User: The target is a carrier domain-containing protein from Yersiniaceae, possibly just one domain of it: MALLSLDALTEIIRHYFISSDKSLPEAFNVDTDLFSSGLLDSLNTVEFVIYLEETLNKEIHIGDFSISAIKNINSVYDSYILEQAEG

The starting binder is an antibody Fv, with a heavy chain (HC) and a light chain (LC): VH: QVQLVQSGAEVKKPGSSVKVSCKASGYTLTVSTTHWVRQAPGQGLEWIGYIITNPGFTEYNQNFKDKATITADESTNTAYMELSSLRSEDTAFYFCARVDATSEYWGQGTTVTVSS VL: DIQLTQSPSSLSASVGDRVTMSCKSSQSSSNKPRWSRLIAWYQQKPGKAPKLLIYWGSRLGSGVPSRFSGSGSGTDFTLTISSLQPEDIATYYCHQNYTGSTFGGGTKLEIK

Where do they meet?

Expert: Both chains surround the target's N-terminal residues, Met1 to Ser5. HC also lies against the helix bearing Ala8, Ile12 and His15, while LC reaches the helical stretch from Asn74 to Glu86. Numbering is sequential along each chain, not an antibody scheme. All structures and binding effects here are computed, and none is measured.

User: What does HC p.Ile52Met do?

Expert: By the model, the design is about as likely to bind as the start, which remains the working design. In CDR-H2, isoleucine rests against target Ala8 and Ile12, whereas the flexible methionine keeps only Ile12. The salt bridge from LC Arg37 to target Glu86 also disappears, at no evident cost.

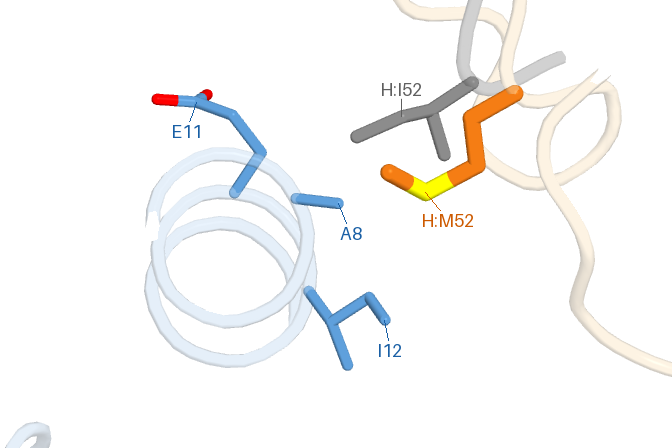
HC p.Ile52Met near target Ala8, Glu11 and Ile12, with the old side chain gray, the new one orange and target residues blue. In every panel, a dashed line is a polar contact in that particular model; the description keeps to bonds found in a majority of the models.

User: And HC p.Thr102Tyr, in CDR-H3?

Expert: This design is more likely to bind, by the model, and becomes the working design. Threonine only grazes target Asn57. Tyrosine lies against target Lys58 and Gln84 and hydrogen-bonds to the backbone of Tyr80. Its long ring and terminal hydroxyl probably span a gap that threonine cannot.

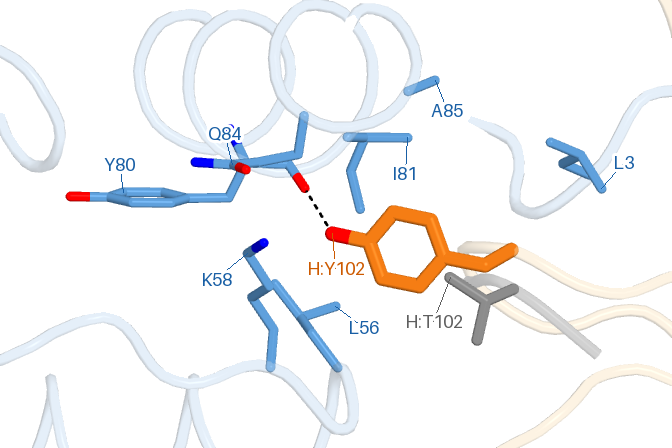
HC p.Thr102Tyr with target residues including Lys58, Tyr80 and Gln84.

User: What about HC p.Glu104Gly, in the same loop?

Expert: The model makes binding far less likely, so glutamate stays. It packs against target Met1 and hydrogen-bonds to the backbone of Ala2 and Leu3. With glycine, no reliable bound arrangement emerges. Removing the side chain plausibly takes away an anchor for the target's N-terminus and loosens the loop.

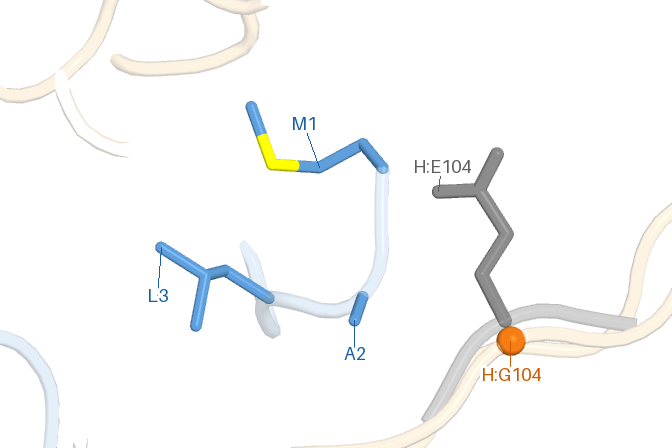
HC p.Glu104Gly beside target Met1, Ala2 and Leu3.

User: How does HC p.Thr33Val fare?

Expert: Binding becomes more likely, by the model, and the working design takes on the valine. This CDR-H1 threonine brushes target Leu4 and Ala8. Valine adds a light touch on Ile12, though HC Val31 loses target Thr55. Exchanging a hydroxyl for a methyl may suit these nonpolar neighbors, but the contacts change little.

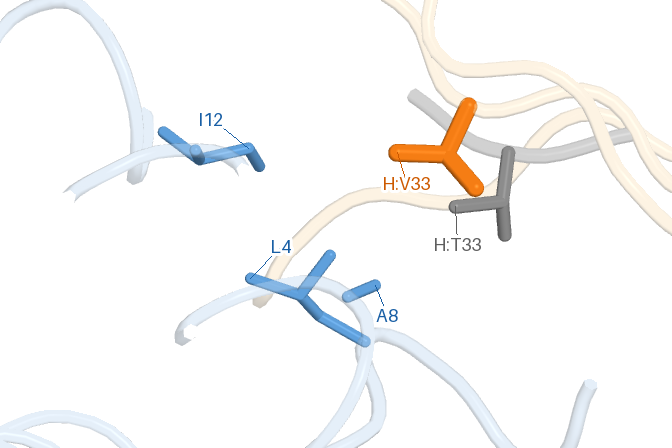
HC p.Thr33Val near target Leu4, Ala8 and Ile12.

User: What happens with LC p.Ala40Lys?

Expert: The design is much less likely to bind, by the model, and is set aside. This CDR-L1 alanine just reaches target Ala2, and with lysine the complex cannot be placed with confidence. A long, charged side chain probably has no room so close to the target's N-terminus.

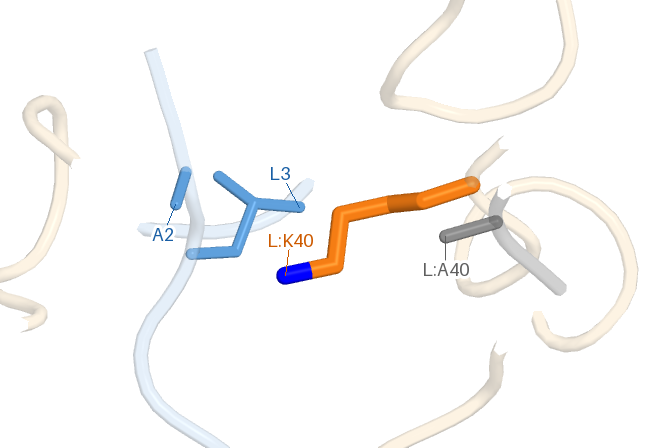
LC p.Ala40Lys beside target Ala2 and Leu3.

User: And LC p.Tyr55Phe, in the framework?

Expert: The modelled likelihood of binding is essentially unchanged, and tyrosine is retained. Both rings sit against target Leu3, which suggests that the hydroxyl contributes little.

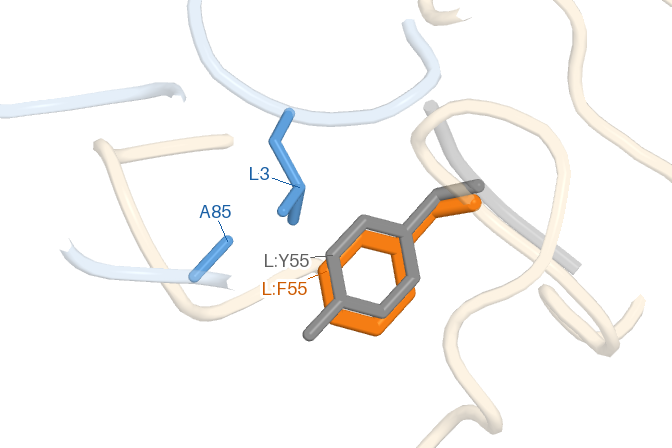
LC p.Tyr55Phe with target Leu3 and Ala85.

User: What does LC p.Asn97Thr do in CDR-L3?

Expert: It leaves the design far less likely to bind, by the model, so asparagine stays. Asparagine hydrogen-bonds to the backbone of target Met1 and packs against Ser5, while threonine merely rests on Met1. LC Leu52 also loses target Leu3, although HC Val31 regains target Thr55. The shorter, branched side chain seems unable to stand in for the amide.

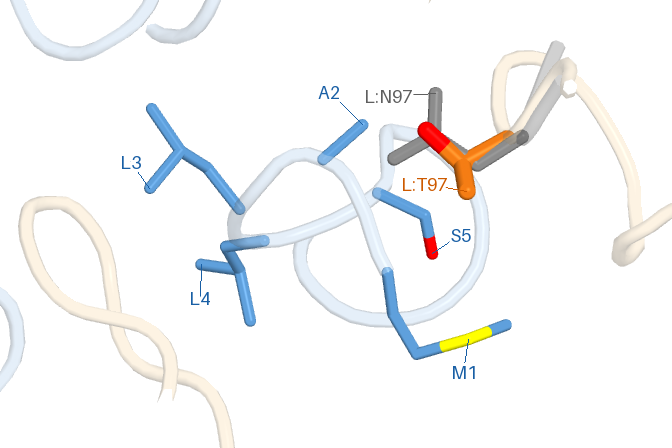
LC p.Asn97Thr alongside target Met1 through Ser5.

User: How about LC p.Leu38Val?

Expert: By the model, this design is probably less likely to bind, though that is uncertain, and it is not carried forward. The CDR-L1 leucine nestles against target Tyr77 and Leu82. Valine, a carbon shorter, hardly reaches either, so it may leave this hydrophobic patch underfilled.

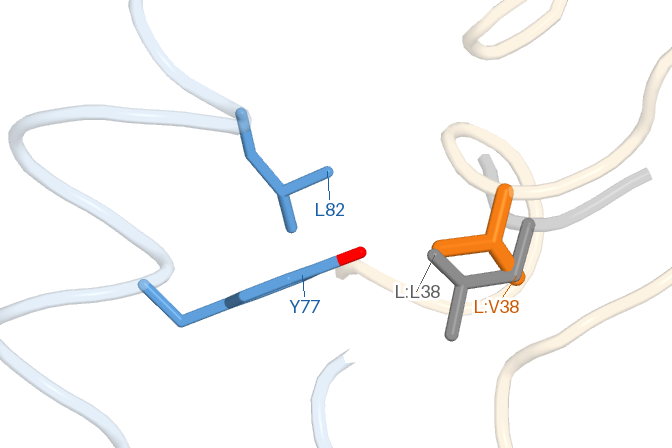
LC p.Leu38Val facing target Tyr77 and Leu82.

User: What comes of LC p.Tyr55Asp?

Expert: Binding is less likely, by the model, and the working design stands. Aspartate gives up the ring's contact with target Leu3 and only skims Met1. The binder shifts, forming new contacts from LC Lys32 to target Asn74 and Asp78, and from HC Glu104 to the Met1 backbone. However, HC His35 and Asp100 lose hydrogen bonds to the backbone of target Met1 and Leu4, and HC Val31 leaves target Ile12. A small, charged group appears to be a poor partner for leucine.

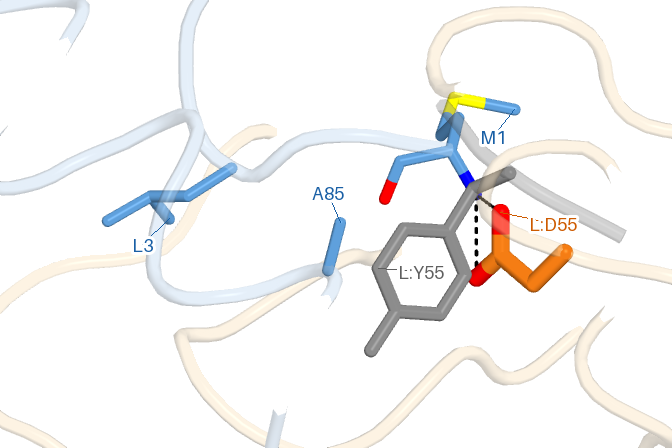
LC p.Tyr55Asp with target Met1, Leu3 and Ala85.

User: And HC p.Thr30Pro, in CDR-H1?

Expert: The model rates this design more likely to bind, making it the working design. Neither threonine nor proline touches the target consistently, so contacts do not explain the gain. Proline restricts the backbone and might steady the loop.

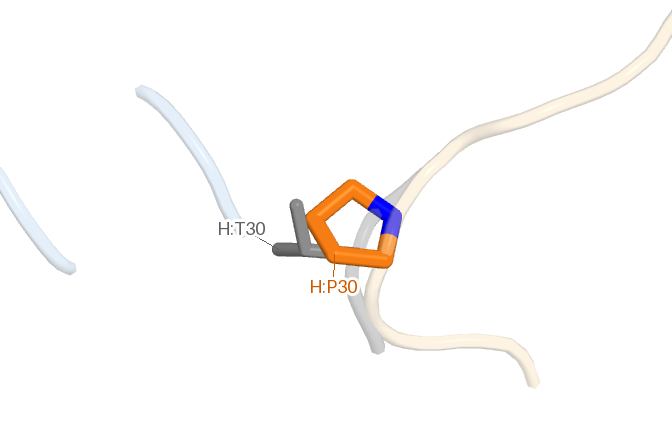
HC p.Thr30Pro, with no target residue close enough to be drawn.

User: What about LC p.Tyr55Lys?

Expert: Here binding is far less likely, by the model, and tyrosine stays. The packing against target Leu3 goes, lysine finds no lasting partner on the target, and HC His35 loses its hydrogen bond to the Met1 backbone. Since phenylalanine is tolerated and neither charge is, the nonpolar ring is probably what counts.

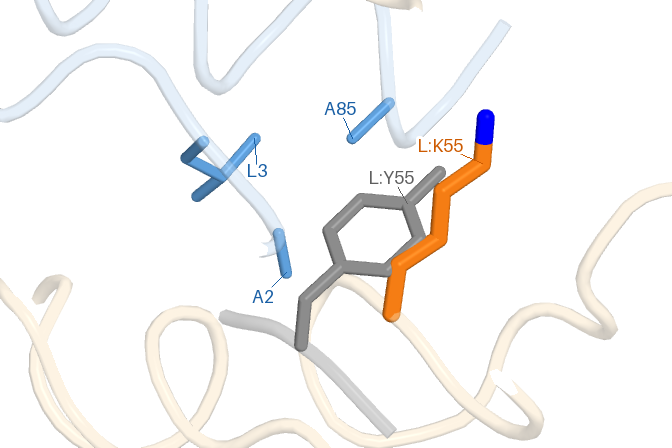
LC p.Tyr55Lys near target Ala2, Leu3 and Ala85.

User: How does HC p.Ala101Val turn out?

Expert: The design is less likely to bind, by the model, so CDR-H3 keeps its alanine. Both residues contact target Leu56 and Ile81, but with valine the neighboring HC Tyr102 loses target Lys58 and its hydrogen bond to Tyr80. The salt bridge from LC Arg37 to target Glu86 also goes, while HC Val31 picks up target Thr55. The added bulk may nudge the tyrosine out of place.

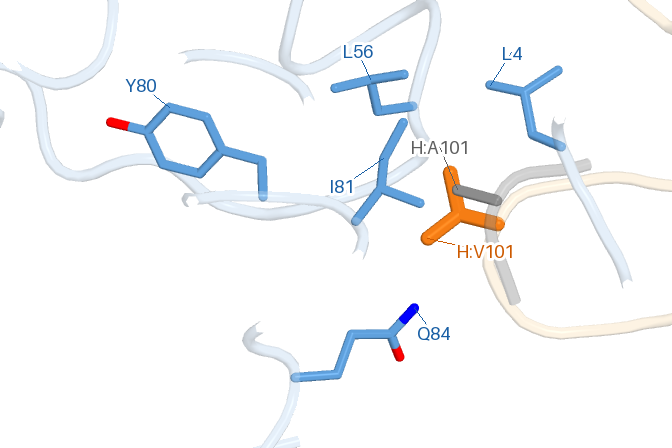
HC p.Ala101Val among target residues including Leu56, Tyr80 and Ile81.

User: What does HC p.Glu104Asp do?

Expert: Its modelled chance of binding is much lower, and glutamate is kept. Aspartate packs on target Met1 and bonds to its backbone, instead of bonding to Ala2 and Leu3. The surroundings rearrange: LC Tyr42 and Asn97 gain hydrogen bonds to the target backbone, but HC His35 loses its bond to Met1 and LC Leu52 loses Leu3. The charge is the same, so the missing methylene, and with it reach, is the likely cause.

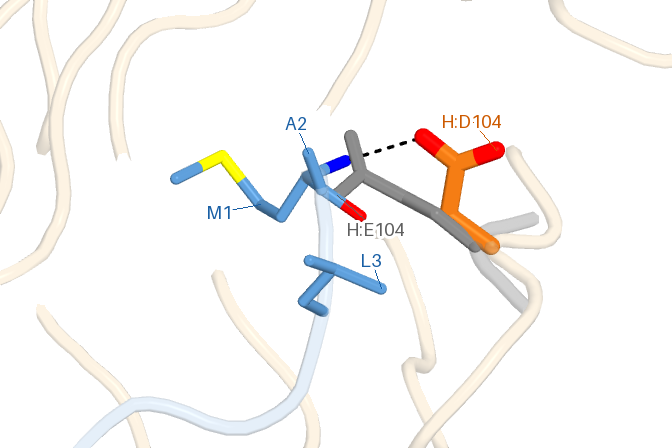
HC p.Glu104Asp beside target Met1, Ala2 and Leu3.

User: And HC p.Val33Ile?

Expert: It is about equally likely to bind, by the model, and valine remains. Isoleucine adds a faint touch on target Ile12 to those on Leu4 and Ala8. HC Pro30 gains target Glu54, while LC Arg37 loses its salt bridge to Glu86. Either branched hydrophobic residue seems to fit.

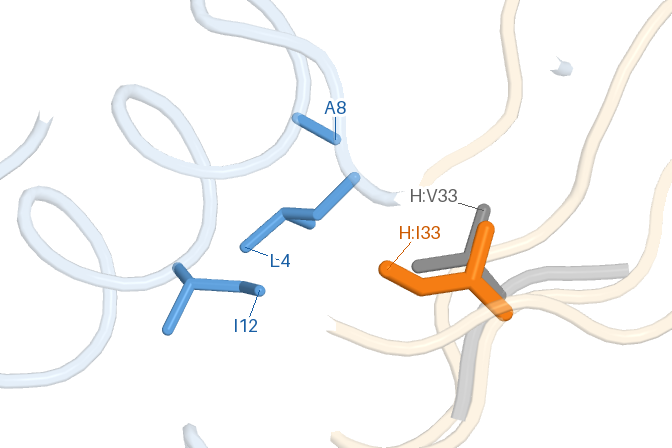
HC p.Val33Ile near target Leu4, Ala8 and Ile12.

User: What happens with HC p.Glu104Tyr?

Expert: By the model, this design is far less likely to bind, and it is dropped. Tyrosine leans on target Ala2 but makes neither of glutamate's hydrogen bonds. LC Tyr42 and Asn97 again gain bonds to the target backbone, while HC His35 loses its bond to Met1, HC Trp106 leaves Met1 and LC Leu52 leaves Leu3. Taken with glycine and aspartate, this suggests a need for a carboxylate at just the right distance.

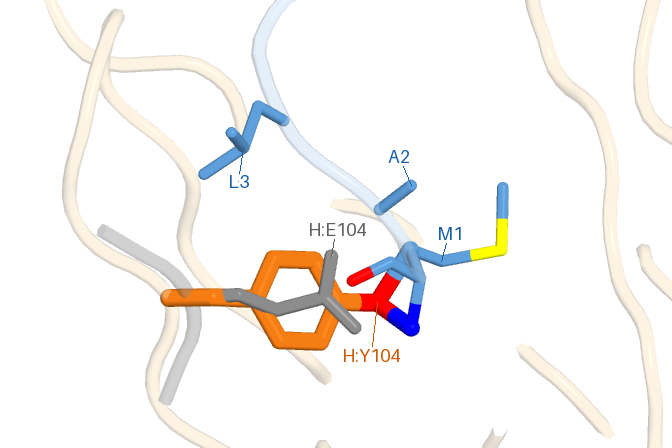
HC p.Glu104Tyr beside target Met1, Ala2 and Leu3.

User: How about HC p.Pro55Ala, in CDR-H2?

Expert: The model finds binding about as likely as before, so proline stays. Alanine preserves the contact with target His15, while HC Val31 gains target Thr55 and HC Ile52 gains target Glu11. The proline ring appears dispensable.

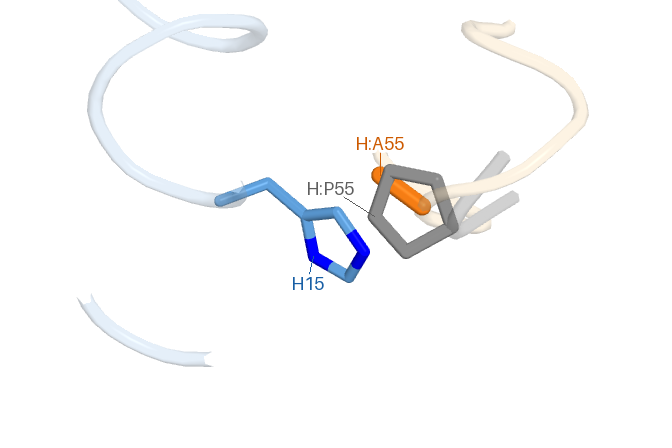
HC p.Pro55Ala next to target His15.

User: Which design is best overall?

Expert: The one carrying HC p.Thr30Pro/p.Thr33Val/p.Thr102Tyr, with LC unchanged. By the model, it is far more likely to bind than the start, although its interface is predicted with only moderate confidence.

Its sequence is: VH: QVQLVQSGAEVKKPGSSVKVSCKASGYTLPVSVTHWVRQAPGQGLEWIGYIITNPGFTEYNQNFKDKATITADESTNTAYMELSSLRSEDTAFYFCARVDAYSEYWGQGTTVTVSS VL: DIQLTQSPSSLSASVGDRVTMSCKSSQSSSNKPRWSRLIAWYQQKPGKAPKLLIYWGSRLGSGVPSRFSGSGSGTDFTLTISSLQPEDIATYYCHQNYTGSTFGGGTKLEIK

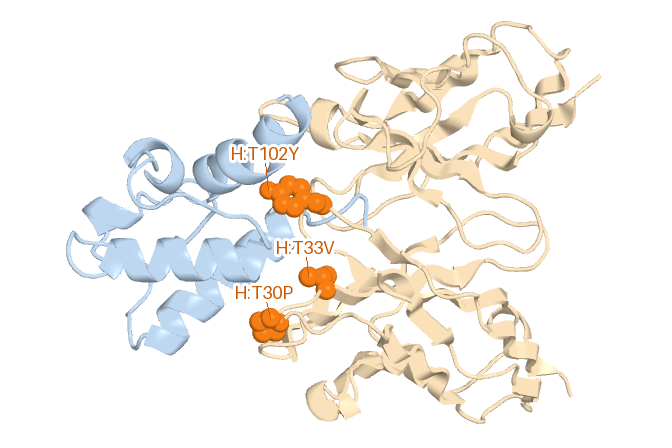
The whole final complex, with the target pale blue, the binder pale orange and side chains that differ from the start as orange spheres.

User: So what does this target want from a binder?

Expert: The predictions chiefly favor a close fit around target Met1 to Ser5. That means glutamate at HC 104 and asparagine at LC 97 to hydrogen-bond with the backbone, a small residue at LC 40, and an aromatic ring at LC 55 against target Leu3.

Further out, they favor tyrosine at HC 102 reaching target Lys58, Tyr80 and Gln84, with a small alanine beside it at HC 101. Valine or isoleucine suits HC 33, proline suits HC 30, and leucine is probably preferable to valine at LC 38. HC 52 and HC 55 each tolerate the one replacement tried.

The changes to avoid, by the model, are shortening, removing or enlarging the HC Glu104 side chain, replacing LC Asn97 with threonine, putting lysine at LC 40 or either charge at LC 55, and adding bulk at HC 101.